A glutamate on a helix, just past a short loop, is the only acidic residue in the site addressed here on arsenate reductase from Bacillota. The binder is a nanobody. No experimental data are used, and all structures and effects on binding are computed predictions.

Target sequence: MNIQIFGKSKCFDTKKAERYFKERRISFQSVDLLKYGISPGELKSVKNAVGLDALIDARHPDAALLTYLAYEEDKLEKLLEVPRLLKTPIVRNGRQATVGYCPEIWKDWS

Starting nanobody: QVQLVESGGGLVQAGGSLRLSCAASGRISKLWIMGWYRQAPGKQRELVAAINFYGITHYGDFVKGRFTISRGNAKNTVYLQMNSLSVEDTAVYYCAADPGGLSPINSVDEEDFDYWGQGTQVTVSS

Computed backbone of the complex, before any changes:
Amino acid sequence: MNIQIFGKSKCFDTKKAERYFKERRISFQSVDLLKYGISPGELKSVKNAVGLDALIDARHPDAALLTYLAYEEDKLEKLLEVPRLLKTPIVRNGRQATVGYCPEIWKDWS
Amino acid sequence: QVQLVESGGGLVQAGGSLRLSCAASGRISKLWIMGWYRQAPGKQRELVAAINFYGITHYGDFVKGRFTISRGNAKNTVYLQMNSLSVEDTAVYYCAADPGGLSPINSVDEEDFDYWGQGTQVTVSS
Repeated sequence: MNIQIFGKSKCFDTKKAERYFKERRISFQSVDLLKYGISPGELKSVKNAVGLDALIDARHPDAALLTYLAYEEDKLEKLLEVPRLLKTPIVRNGRQATVGYCPEIWKDWS
Repeated sequence: QVQLVESGGGLVQAGGSLRLSCAASGRISKLWIMGWYRQAPGKQRELVAAINFYGITHYGDFVKGRFTISRGNAKNTVYLQMNSLSVEDTAVYYCAADPGGLSPINSVDEEDFDYWGQGTQVTVSS
């Protein structure tokens, strides 16, 4: 397993995800999404695993701006530029990924 | 275009130290992963060290704690501090960079790197 958690400091589900792996003694890299962002390769890999709509924090007032972009690549570029529009936590394990608190999926990862 | 220029190579006695530097120039997007590779004559090029934009590092097994990779404050420069050098460390050292940042740092492959420097010779005499 090679776990990365991209989250926000005020996101409860990010804290729950970190606790999940910590309690199971699974090492992970924690990334403050608002401080560091996410790389283009990382975001594209997550999009391939979960789909574009799962990446978007629909509760954010500015998320509607993405609906006016015609192309998926433009939406991805905007998410790279404005990471607060991303739903958190994003949890990666190689090519596998989840968005949100997903312990039922993580328990089966190897 | 991004250009990588290495510096700091040269001749050093066994047991000595060198500090390599690599500066990126040109139209620079974020270089999410930077690293050092080396190639001795007749051998395959091998990973020495890599560092990502988050500051996480990975080293080749042969390093055994002797080398340290770091990034400058602007993150377009990478350094390699090499201590306790031996004759087996003699090689051309190459700086490499990956703007895509796909791989976890402990799983980077040579083919992940889009940009390469021309290399700097390190020669360790006994």

Numbering is sequential along each chain, with no antibody scheme applied. In the starting nanobody, Trp32 of CDR1 lies against target Ile38, Ser39 and Pro40. In CDR2, Tyr54 contacts target Phe6, Val31 and Tyr36 and hydrogen-bonds to the glutamate, Glu42. CDR3 meets target Ser39, Gly41 and Asn2. Every mutation is in the nanobody, and each mutant is built from and compared with the incumbent, the best design so far.

## Mutant 1

F53V/G100D ranks better and becomes the incumbent. Position 53 only grazes target Tyr36, before and after. Asp100 in CDR3 keeps the glycine's backbone hydrogen bonds to target Ser39 and Gly41 and adds a side-chain bond to the Gly41 backbone. That bond may explain the gain, although neither mutation is tested alone.

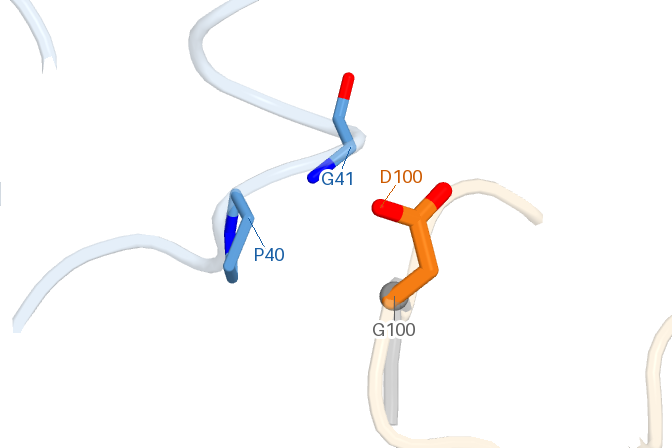
G100D beside target Pro40 and Gly41, with the old residue gray, the new side chain orange and target residues blue. Throughout, dashed lines are the polar contacts of just the one model drawn; some don't hold up in repeat predictions, and the text doesn't count them.

## Mutant 2

W32L/G101S is predicted to be strongly deleterious. The nanobody can no longer be placed reliably, so its new contacts are unknown. Leucine may cover target Ile38 to Pro40 less well than tryptophan, and serine may strain the backbone through which Gly101 bonds to target Ser39.

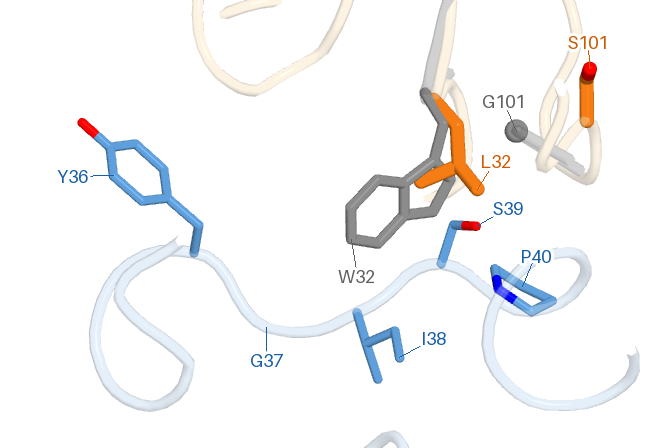
W32L/G101S laid onto the incumbent's pose, with target Tyr36 to Pro40.

## Mutant 3

With N52R, predicted affinity falls sharply. Asn52 in CDR2 only brushes target Gln29, and the mutant has no dependable pose, so contacts do not explain the loss. A long, charged arginine may simply not fit here.

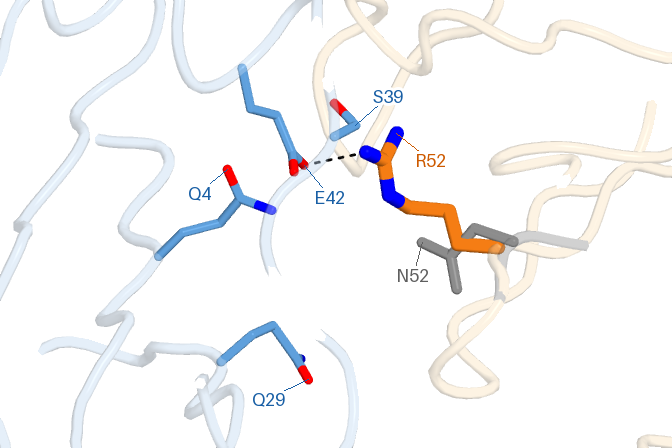
N52R with target Gln4, Gln29, Ser39 and Glu42.

## Mutant 4

K30M/P104W/S107T ranks far worse, and its binding mode is uncertain. In the incumbent, Pro104 rests on target Asn2, while Lys30 and Ser107 skim target Tyr36 and Asn2, respectively. Trading a rigid proline for a bulky tryptophan could reshape CDR3, but the effects are not separated.

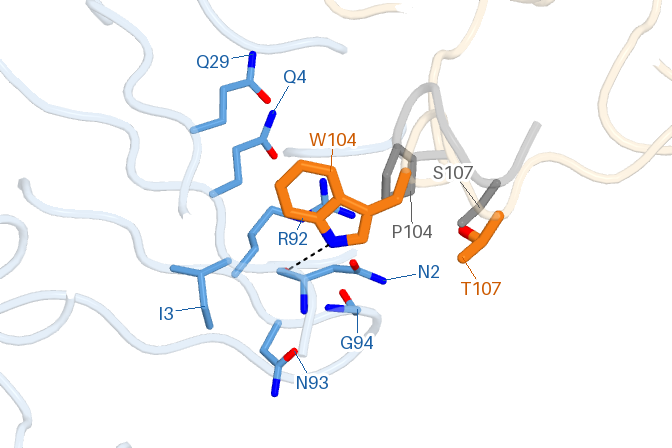
P104W/S107T near target Asn2, Gln4 and Arg92.

## Mutant 5

L102V is expected to give a much weaker binder. Leu102 in CDR3 lies against target Gly41, whereas valine yields no convincing complex. Shorter and branched nearer the backbone, valine may fail to reach the glycine or may distort the loop.

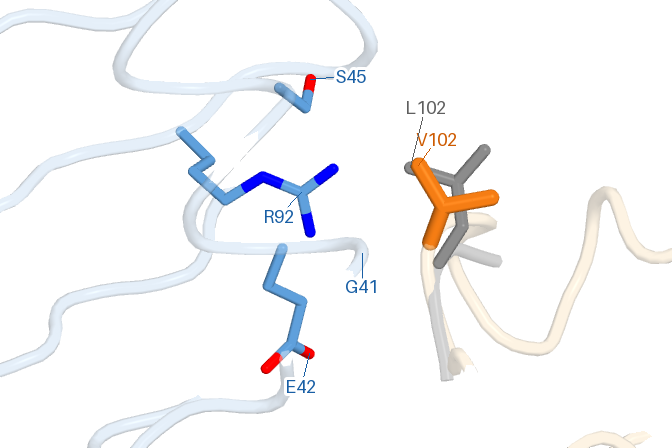
L102V with target Gly41, Glu42, Ser45 and Arg92.

## Mutant 6

W32T lowers predicted affinity steeply and leaves the pose unresolved. This mutant isolates position 32, and it suggests that a small polar side chain cannot replace the broad indole ring over target Ile38, Ser39 and Pro40.

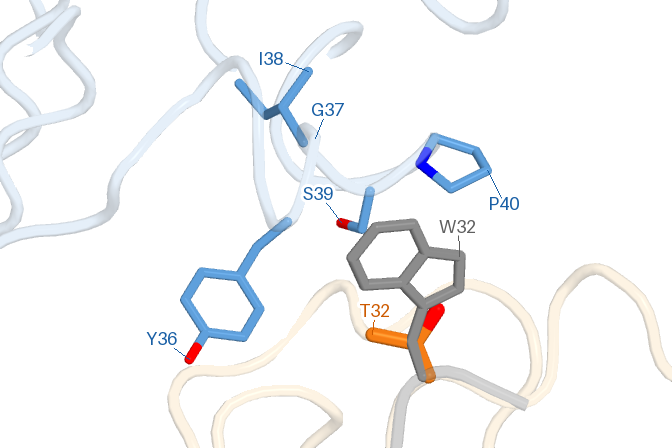
W32T superimposed on the incumbent's pose, beside target Tyr36 to Pro40.

## Mutant 7

W32H/N106H ranks much worse, with no reliable placement on the target. Histidine is aromatic but smaller and more polar than Trp32, so it probably covers target Ile38 to Pro40 poorly. Losing the hydrogen bond from Asn106 to target Asn2 may add to the cost.

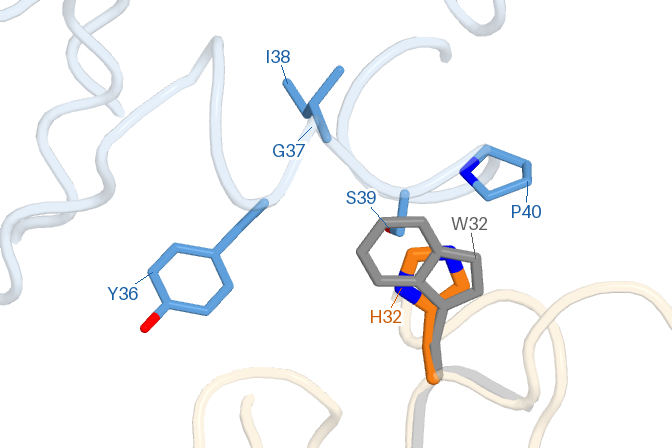
W32H laid onto the incumbent's pose, with target Tyr36 to Pro40.

## Mutant 8

N106Q is predicted to be deleterious. Asn106 in CDR3 hydrogen-bonds to target Asn2, while glutamine makes no lasting contact. Its extra methylene apparently carries the same amide group out of position.

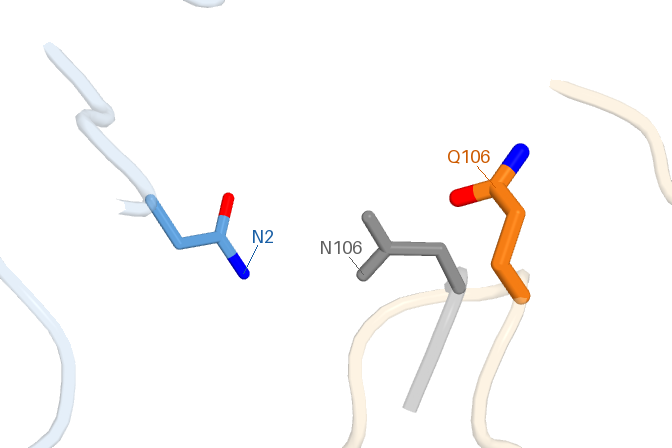
N106Q beside target Asn2.

## Mutant 9

For Y54T/N106S, predicted affinity falls heavily, and no trustworthy complex emerges. Both side chains become shorter. Threonine probably cannot span target Val31, Tyr36 and Glu42 as Tyr54 does, and Ser106 may fall short of target Asn2.

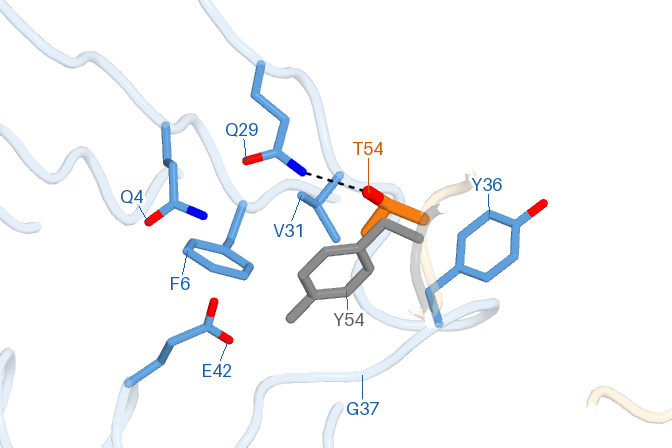
Y54T among target Phe6, Val31, Tyr36 and Glu42.

## Mutant 10

D100N is predicted to be neutral, so Asp100 stays. Asparagine reproduces the hydrogen bonds to target Ser39 and Gly41, including the one from the side chain. The negative charge therefore seems dispensable.

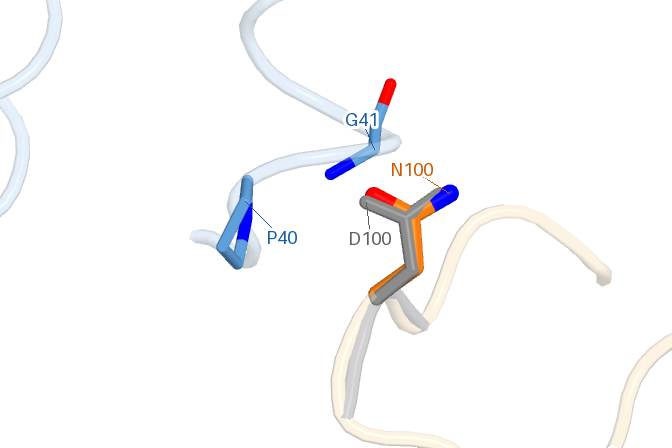
D100N beside target Pro40 and Gly41.

## Mutant 11

With Y54R, predicted affinity rises sharply, and the mutant becomes the incumbent. Arginine retains contact with target Val31 and Tyr36, replaces the hydrogen bond to target Glu42 with a salt bridge, and bonds to the backbone of target Gly37. Its long chain and positive tip plausibly suit a nonpolar patch beside an acid. Elsewhere, Pro104 gains contact with target Gln4, and Asp100 loses its side-chain bond to target Gly41.

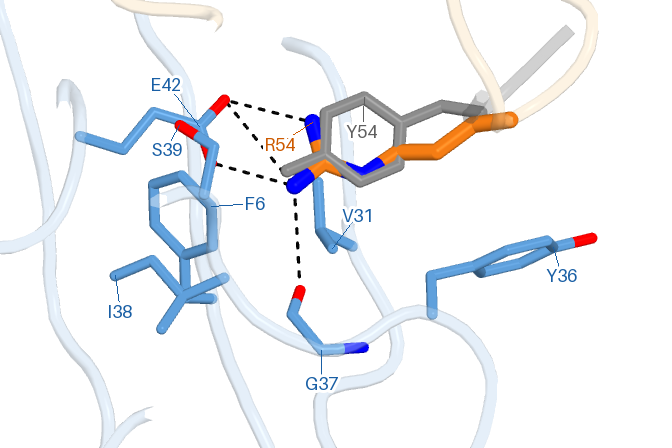
Y54R among target Val31, Tyr36, Gly37 and Glu42.

## Mutant 12

N52M/I56F/L102F ranks far worse and has no well-defined pose. In the incumbent, Ile56 and, marginally, Asn52 touch target Gln29, while Leu102 contacts target Gly41 and bonds through its backbone to target Arg92. The sensitivity seen with L102V makes L102F a suspect, but any of the mutations could contribute.

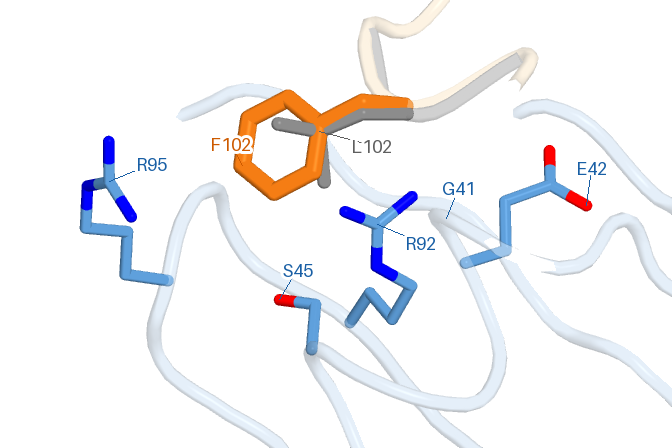
L102F with target Gly41, Glu42, Ser45 and Arg92.

## Mutant 13

R54N/L102R is expected to be a far weaker binder, and its position on the target is unclear. Asn54 cannot form the salt bridge to target Glu42, and Arg102 brings a charge to where leucine meets target Gly41. Either change may be responsible.

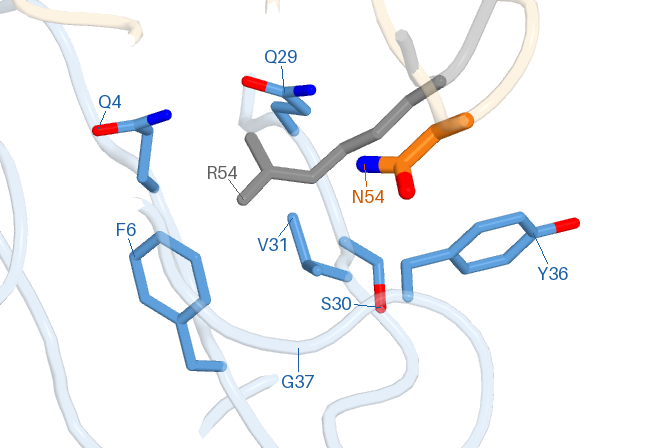
R54N near target Phe6, Val31, Tyr36 and Gly37.

## Mutant 14

D100E/L102R/P104L is predicted to be highly deleterious. The mutations replace CDR3 residues that engage target Ser39, Gly41, Arg92, Asn2 and Gln4. Without a credible pose or matching single mutants, the loss cannot be apportioned.

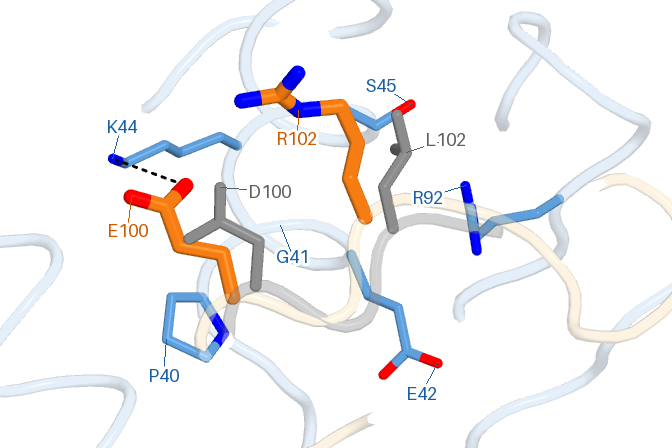
D100E/L102R with target Pro40, Gly41, Ser45 and Arg92.

## Mutant 15

P99A/D100A/G101L ranks much worse and gives no dependable complex. Pro99 has only glancing contact with target Pro40, but the backbones of Asp100 and Gly101 bond to target Ser39. Replacing proline and glycine may change the loop shape that presents those bonds.

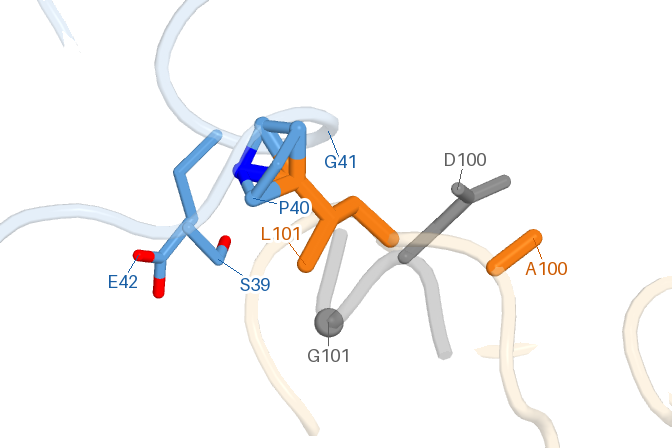
D100A/G101L beside target Ser39 to Glu42.

## Mutant 16

R54N/P104T/N106S brings a large fall in predicted affinity, with the pose left in doubt. It removes the charge paired with target Glu42 and alters the CDR3 residues facing target Asn2 and Gln4, so both regions may suffer.

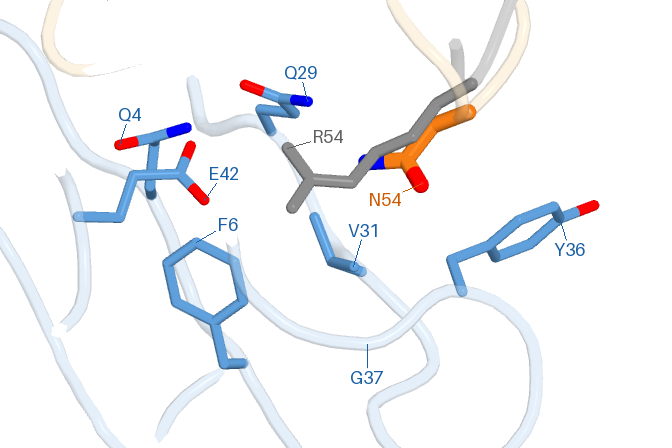
R54N among target Val31, Tyr36, Gly37 and Glu42.

## Mutant 17

R54Y/I56F/D109T is predicted to be beneficial and is carried forward. Tyr54 gives up arginine's salt bridge and its bond to target Gly37, but it contacts target Phe6, Val31, Tyr36 and Glu42 and hydrogen-bonds to Glu42 and the target Ser39 backbone. Asp100 regains its side-chain bond to target Gly41. Phe56 lies on target Gln29, as isoleucine does, and position 109 makes no persistent contact in either form.

Because arginine alone outranks tyrosine in mutant 11, the gain probably depends on I56F, D109T or both. The contacts do not settle which.

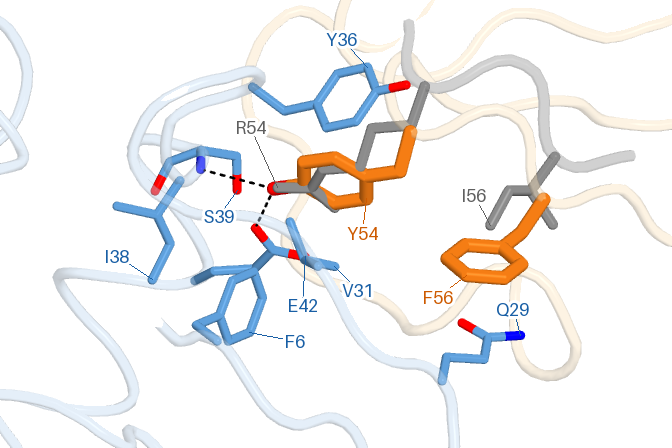
R54Y/I56F with target Phe6, Gln29, Tyr36, Ser39 and Glu42.

## Mutant 18

Y54I/D100R ranks far worse and cannot be positioned reliably. Isoleucine lacks the reach and hydroxyl with which Tyr54 engages target Ser39 and Glu42. Arg100 may be too large for the close approach to target Gly41.

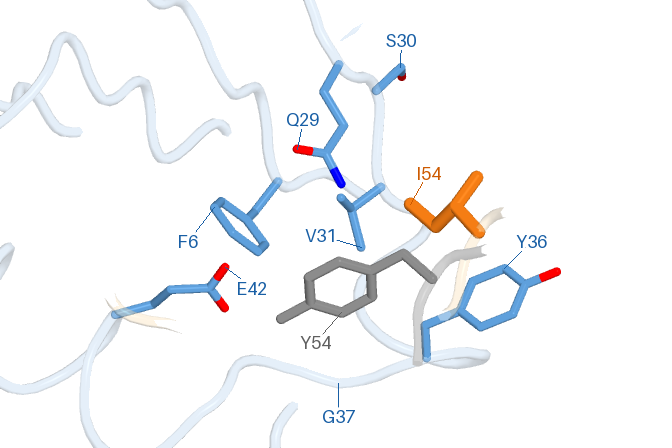
Y54I among target Phe6, Val31, Tyr36 and Glu42.

## The final design

Mutant 17 is the best overall. It differs from the start by F53V/I56F/G100D/D109T, ranks far better than that design, and has a confidently predicted interface.

Final sequence: QVQLVESGGGLVQAGGSLRLSCAASGRISKLWIMGWYRQAPGKQRELVAAINVYGFTHYGDFVKGRFTISRGNAKNTVYLQMNSLSVEDTAVYYCAADPDGLSPINSVTEEDFDYWGQGTQVTVSS

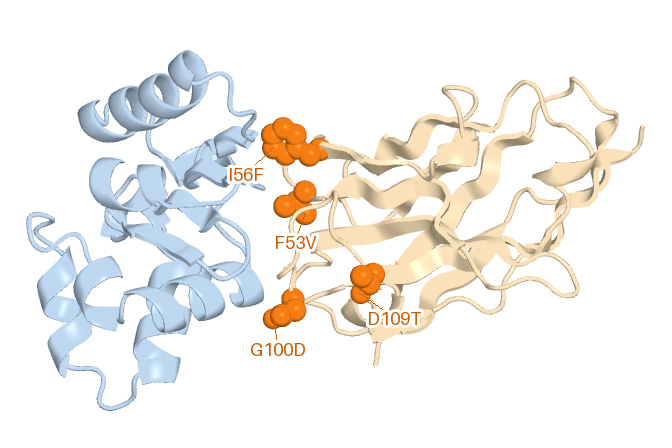
The final complex, with the target pale blue, the nanobody pale orange and side chains that differ from the start as orange spheres.

## What the predictions favor

The predictions favor a binder that surrounds the target stretch from Tyr36 to Glu42. Binder position 32 calls for a broad aromatic ring over target Gly37 to Pro40. Position 54 calls for a long side chain that lies against target Val31 and Tyr36 and offers a hydrogen-bond donor to Glu42. Arginine wins the direct comparison, while tyrosine serves in the best design, alongside Phe56 on target Gln29.

In CDR3, aspartate and asparagine do about equally well at position 100, bonding to the target Gly41 backbone. The favored loop also keeps Gly101 at target Ser39, Leu102 against target Gly41, Pro104 on target Asn2 and Gln4, and the short amide of Asn106 bonded to Asn2. Support for Gly101 and Pro104 is less direct, since they change only in combined mutants.

The clearest changes to avoid are a small residue at position 32, arginine at 52, valine at 102 and glutamine at 106. The last two preserve side-chain chemistry yet lower predicted affinity, which suggests that this site is selective for length and shape as well.